User: The target is trigger factor from Calothrix, possibly just one domain: MSLEQTVQYDSGYDKLPENATPLQKMQYEVGKEFMKGINNSQMNDVLMKYGLTAEKVIRFEVVVNLDQMREPNNAAIPESEMQSALKAIPAEELKLASCCWCWTRNRCVPCNSIC

The starting minibinder is: MELRIIPLLDRKLLIEVRVGNDVFRYLLEIDDKGRLILLLPSHSKKPPKVIATVESKGGKHKITIRVEN

Co-folded model of the target and the binder:
């Protein structure tokens, strides 16, 4: 017995789809706040000081440590739907968001965007 | 047998396969070169065989998931 499905995936856009899943909404919200935090910081000045502003030389990532979520001492009671969904992912970590330093804009931008 | 594909952001897809009362979950990643990396479930029963192929053009990927039980 076999099943087959084809899906289109566009990695060129980090847009929240219409009817986004809770996981996609969480990834999007974390990513936006993450970039906002970096871009409202002194990071450009720091990177300029050390000569690290060239395109994509610096990449920032936000990672959820799924193994730590699974530790008994970290178990939430009651467990949220988001925690259940994340724990079901067969990985030790899940990269939620990333951004790459863009020298032309003096800020961190999605790594798949043109700098 | 049921197959559900749940796209995530950042070039990842969650694949769920239901066989009776058992659910098997796989994480599919698309690397920077358009290649696929499939992470298999940790499960007490042997998971169904999943075959994934991709046709990529720029940042657009046509991914075909086939499941054999």
């Amino acid at each position: 017995m076999s099943l087959e499905q084809t899906v289109q995936y566009d990695s060129g856009y980090d847009k929240l789809p219409e009817n986004a899943t809770p996981l996609q909404k969480m990834q999007y919200e974390v990513g936006k706040e993450f970039m906002k935090g970096i871009n409202n910081s002194q990071m450009n000045d720091v990177l300029m000081k050390y000569g690290l502003t060239a395109e994509k030389v610096i990449r920032f990532e936000v990672v959820v440590n799924l193994d730590q979520m699974r530790e008994p001492n970290n178990a939430a009671i009651p467990e949220s739907e988001m925690q259940s969904a994340l724990k079901a992912i067969p990985a030790e970590e899940l990269k939620l968001a990333s951004c790459c330093w863009c020298w032309t804009r003096n800020r961190c931008v999605p790594c798949n965007s043109i700098c | 047998m049921e197959l559900r594909i749940i796209p995530l952001l950042d070039r990842k897809l969650l694949i769920e396969v239901r066989v009776g009362n058992d659910v098997f979950r796989y994480l599919l990643e698309i690397d920077d070169k358009g290649r696929l990396i499939l992470l298999l479930p940790s499960h007490s029963k042997k998971p169904p065989k999943v075959i994934a192929t991709v046709e990529s053009k720029g940042g657009k990927h046509k991914i075909t998931i086939r499941v054999e039980n």

Where do they meet?

Model: The binder's last strand pairs with the target's M1 to Y9, with its first strand alongside. Other contacts reach the target's helix around Q24 and its A88 to K95 stretch. All structures and binding outcomes here are computed, not measured.

User: Taking each step against the running best, is predicted binding diminished by the binder substitutions I30V and R66K?

Model: Yes, diminished. I30 touches target Y9, and R66 meets target E4. Both replacements are shorter and may lose reach, but the variant has no reliable pose.

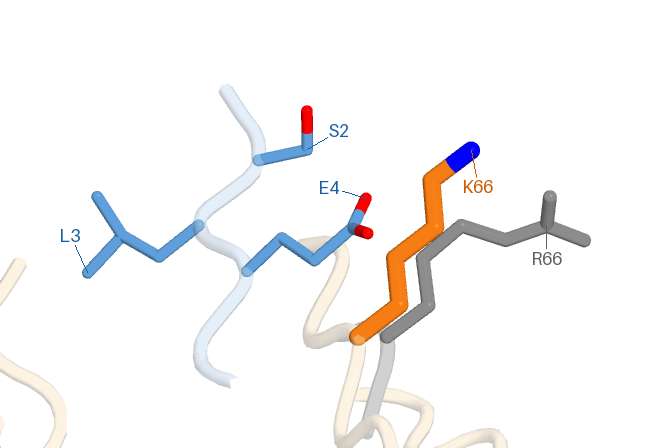
R66K near target S2, L3 and E4, with the old side chain gray, the new orange and target residues blue. Only one of the repeated predictions is pictured each time, with dashes for its possible hydrogen bonds; the discussion ignores those that don't recur across predictions.

User: What do L3R and T64E do?

Model: They greatly weaken predicted binding. Binder L3 lies against target L3 and Q5, while T64 hydrogen-bonds to target T6. The new pose is uncertain, but charges may suit these strand positions poorly, especially glutamate beside target E4.

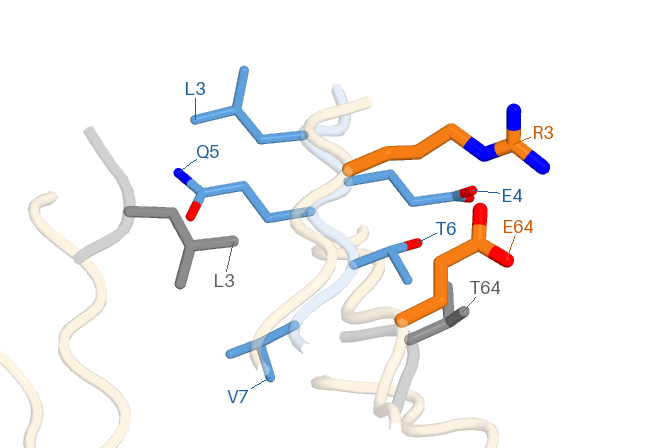
T64E and L3R overlaid on the earlier pose, near target L3 to V7.

User: Should E2W with L39K keep, gain or lose binding?

Model: It is likely to gain, and becomes the running best. Position 2 only grazes the target either way. K39 rests against target P90, which leucine hardly reached, and binder I6 gains target T21 and Q24. Neither substitution can be credited alone.

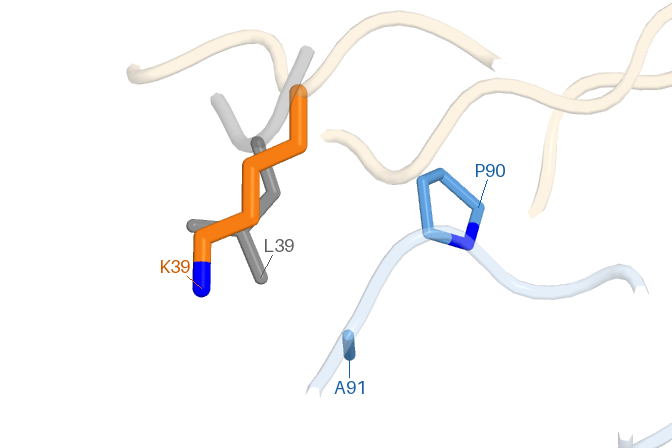
L39K near target P90 and A91.

User: Is binding diminished with L8I and K39L?

Model: Yes, sharply, in the prediction. I8 keeps target L23 but loses L94, and L39 gives up target P90. Isoleucine's branching near the backbone may fit less well.

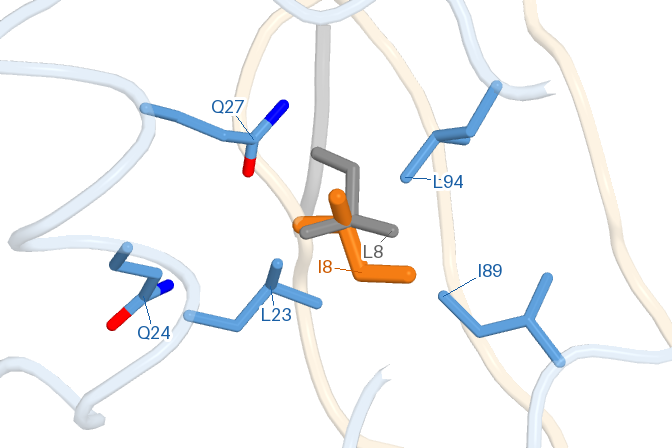
L8I near target L23, Q24, Q27, I89 and L94.

User: What do P7T and K12Y do?

Model: They weaken modelled binding. T7 adds a hydrogen bond to target Q24, and Y12 engages target L94 and K95 more than lysine did. However, binder L3 loses target Q5, which may outweigh those gains.

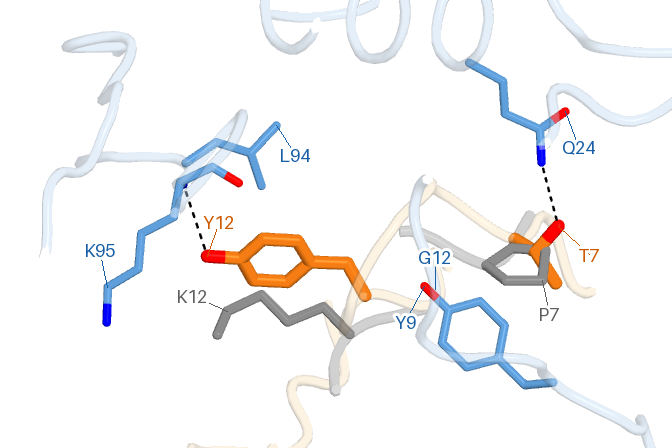
P7T and K12Y near target Y9, Q24, L94 and K95.

User: Should K12V with I65W keep, gain or lose binding?

Model: A large loss is likely. K12 only skims the target, whereas I65 pairs with target Q5 through its backbone. Bulky tryptophan might disturb that pairing, though no dependable pose emerges.

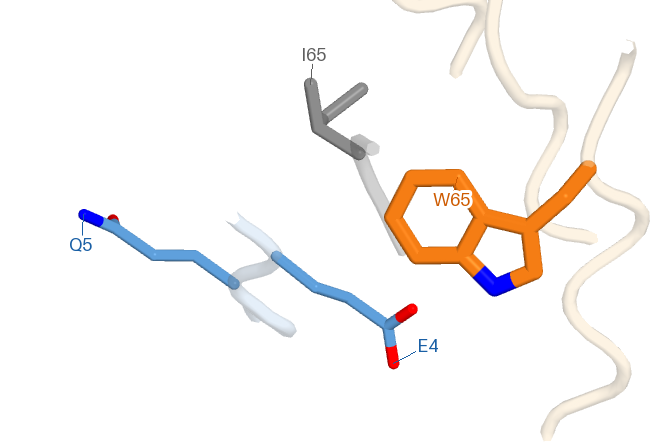
I65W overlaid on the earlier pose, near target E4 and Q5.

User: Is binding diminished with D10Q and R25I?

Model: No, it is predicted to be enhanced, and this becomes the running best. Q10 gives up a salt bridge with target K95 but touches K95 to A97 and hydrogen-bonds to S98. I25 keeps arginine's contact with target A88. Longer polar reach and a nonpolar partner for alanine could both help.

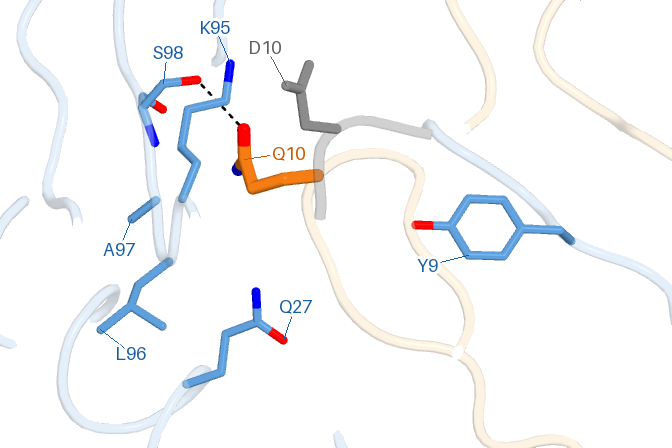
D10Q near target K95, L96, A97 and S98.

User: What do N21D and K62R do?

Model: They weaken predicted binding. Position 21 stays off the interface. R62 keeps target T6 but loses Q8, so an equal charge may not mean an equal fit.

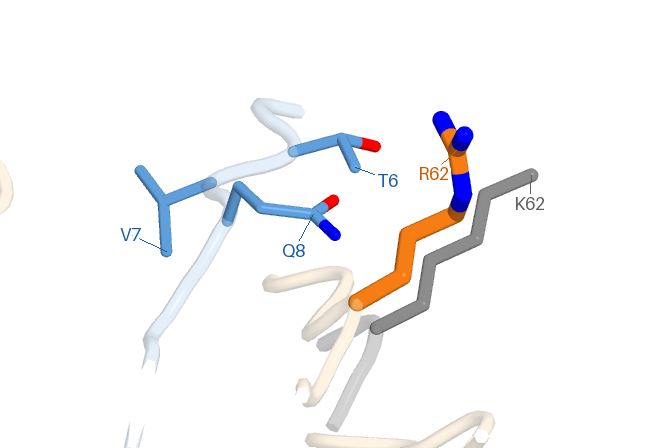
K62R near target T6, V7 and Q8.

User: Should K12P with E68I keep, gain or lose binding?

Model: It is likely to lose heavily. Position 68 stays peripheral, while P12 nearly lets go of target L94. Backbone bonds from binder L8 to target Y9 and binder G59 to target S11 vanish, perhaps because proline distorts its strand.

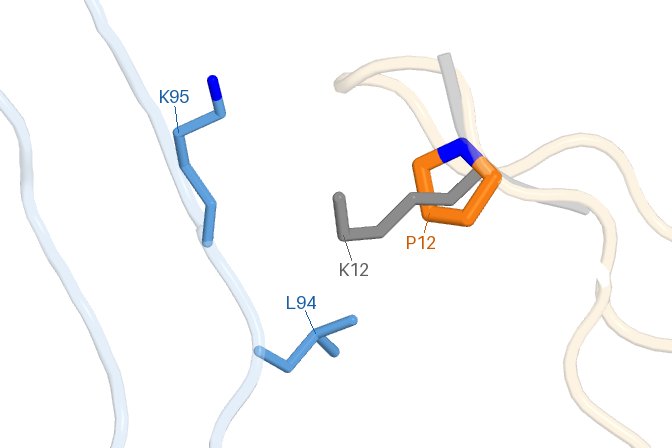
K12P near target L94 and K95.

User: Is binding diminished with I25R and S44A?

Model: Yes, by prediction. R25 still meets target A88, and position 44 has no lasting contact, but binder L14 loses target I89. This hints that isoleucine helps at 25, although S44A clouds the comparison.

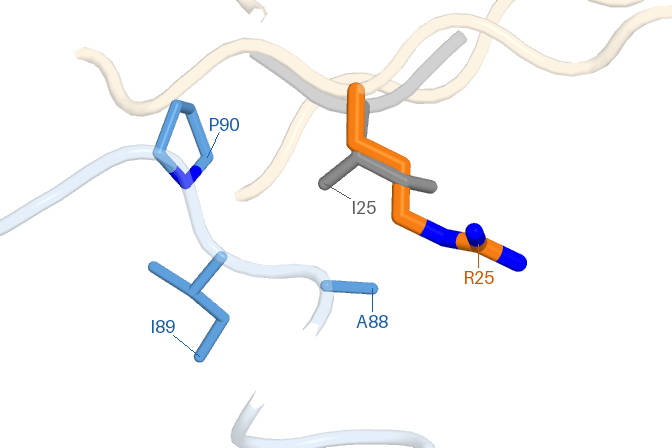
I25R near target A88, I89 and P90.

User: What do G59R and H61D do?

Model: They weaken computed binding considerably. R59 loses glycine's hydrogen bonds with target S11. D61 keeps its backbone pairing with target Y9 but loses histidine's packing there. Glycine's flexibility and histidine's ring may both matter.

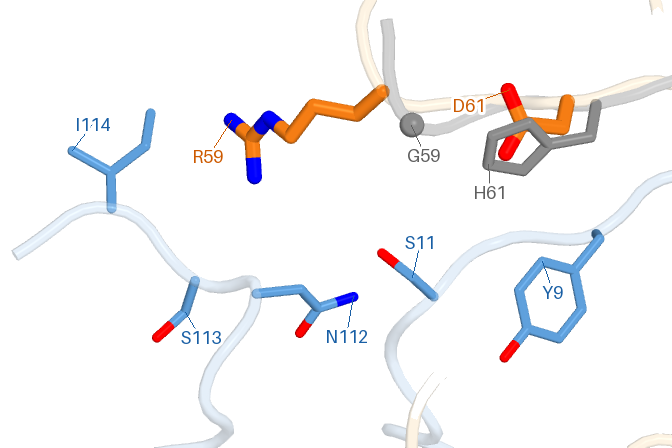
G59R and H61D near target Y9, S11 and N112 to I114.

User: Should K39A with I65L keep, gain or lose binding?

Model: It is likely to lose. Position 39 is marginal before and after, and L65 keeps the backbone bond to target Q5. These contacts do not explain the drop, though isoleucine generally favors strands more than leucine does.

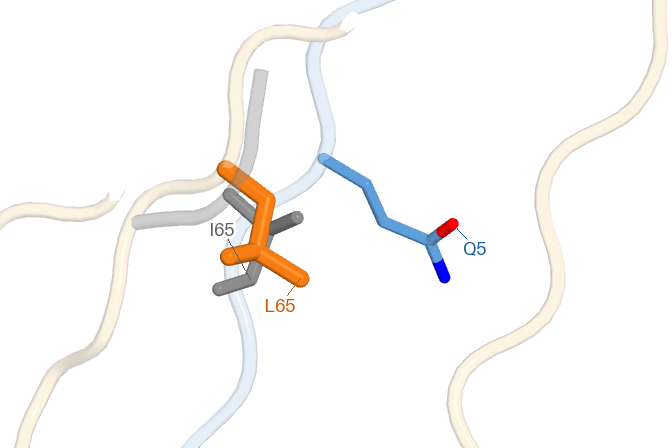
I65L near target Q5.

User: Is binding diminished with L3W and L14F?

Model: Yes, the predicted drop is large. F14 retains target I89, but W3 loses target L3 and the hydrogen bond to Q5. Binder M1 also loses target S2 and L3, suggesting that tryptophan pries this end loose.

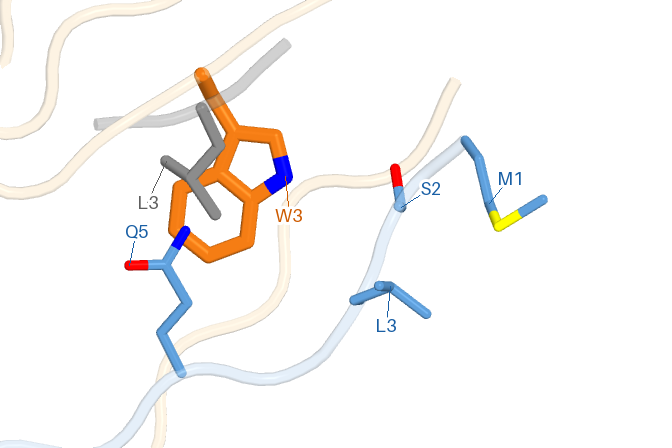
L3W near target M1, S2, L3 and Q5, with the old binder overlaid on the new pose.

User: What do I6H and T64Q do?

Model: They weaken modelled binding. H6 loses isoleucine's contacts with target T21 and Q24, and Q64 trades a hydrogen bond to target T6 for one to E4. Reduced packing against the helix is a plausible cause.

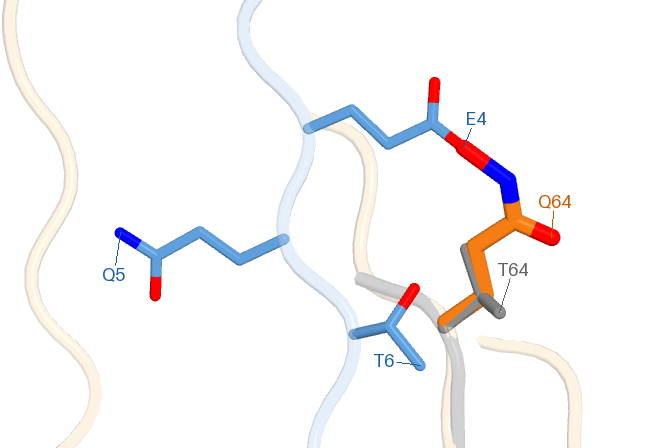
T64Q near target E4, Q5 and T6.

User: Should K12E with H61P keep, gain or lose binding?

Model: Expect a substantial loss. E12 exchanges contact with target L94 for hydrogen bonds to Y9 and K95. P61 keeps a backbone bond to target Y9 without the packing, and binder G59 unpairs from target S11. Proline may strain this strand.

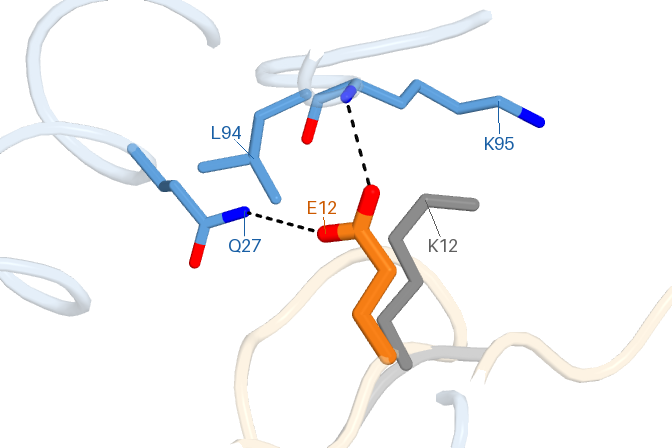
K12E near target Q27, L94 and K95.

User: Is binding diminished with L8V and I25T?

Model: Yes, markedly, in the model. L8 meets target L23, and I25 meets target A88. Both substitutions remove nonpolar surface, a possible cause, but the pose is too uncertain to tell.

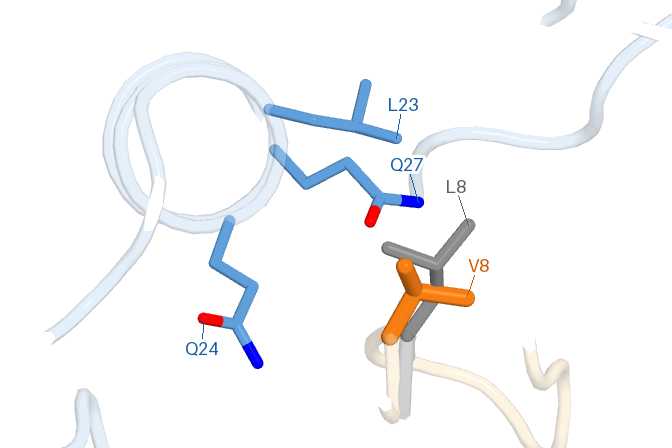
L8V near target L23, Q24 and Q27.

User: What do L14K and I30G do?

Model: They severely weaken predicted binding. L14 touches target I89, and I30 touches target Y9. No trustworthy pose results; lysine may place a charge in nonpolar surroundings, and glycine may destabilize its strand.

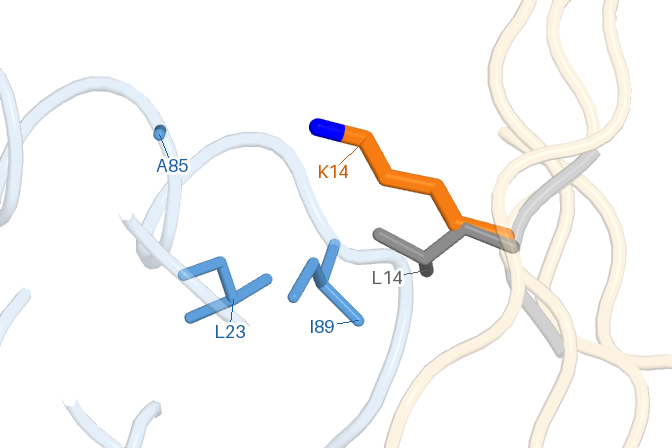
L14K near target L23, A85 and I89.

User: Should L8Y with Q10D keep, gain or lose binding?

Model: It is likely to lose a great deal. Tyrosine may crowd leucine's place against target L23, and aspartate may fall short of glutamine's partner, target S98. Without a convincing pose, both remain guesses.

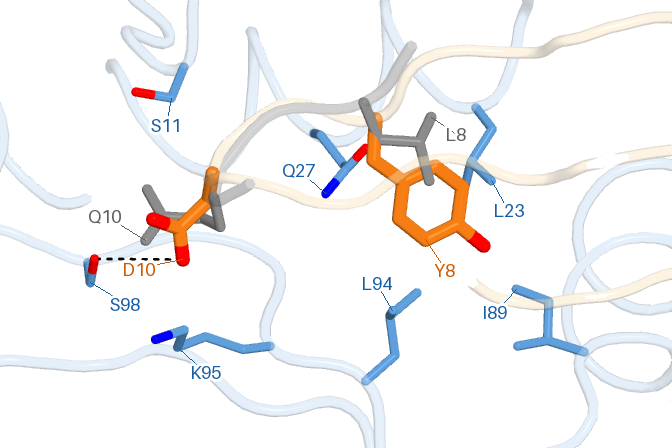
L8Y and Q10D near target L23, Q27, L94, K95 and S98.

User: Which design is best overall?

Model: The one carrying E2W, D10Q, R25I and L39K, with a confidently modelled interface and far better predicted binding than the start: MWLRIIPLLQRKLLIEVRVGNDVFIYLLEIDDKGRLILKLPSHSKKPPKVIATVESKGGKHKITIRVEN

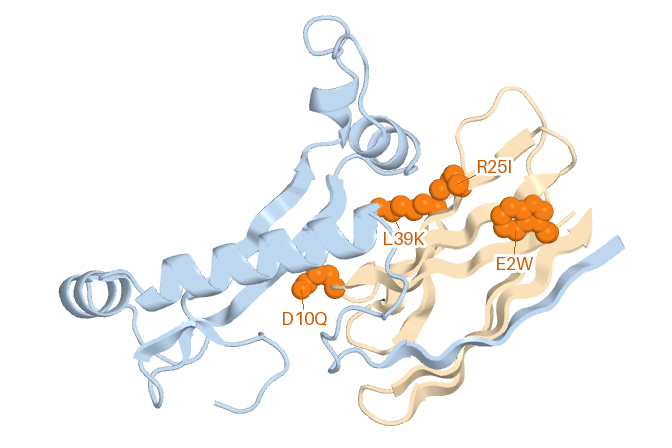
The final complex, with the target pale blue, the binder pale orange and side chains differing from the start as orange spheres.

User: What does this target want from a binder?

Model: The predictions favor a strand pairing with target M1 to Y9 through binder positions 61, 63, 65, 67 and 69. Along it, they favor histidine at 61 against target Y9, lysine at 62, threonine at 64 for target T6 and isoleucine at 65, with glycine at 59 leading in.

They also favor aliphatic binder side chains: L3 on the target's strand, I6 and L8 against its helix, L14 and I25 by its I89 and A88, and I30 by its Y9. Glutamine at 10 appears to suit target K95 to S98.

Substitutions come in pairs, so individual effects remain inferences. Still, the predictions argue against proline at 12 or 61, tryptophan at 3 or 65, reshaping L8, and new charges at 3, 14, 61 or 64.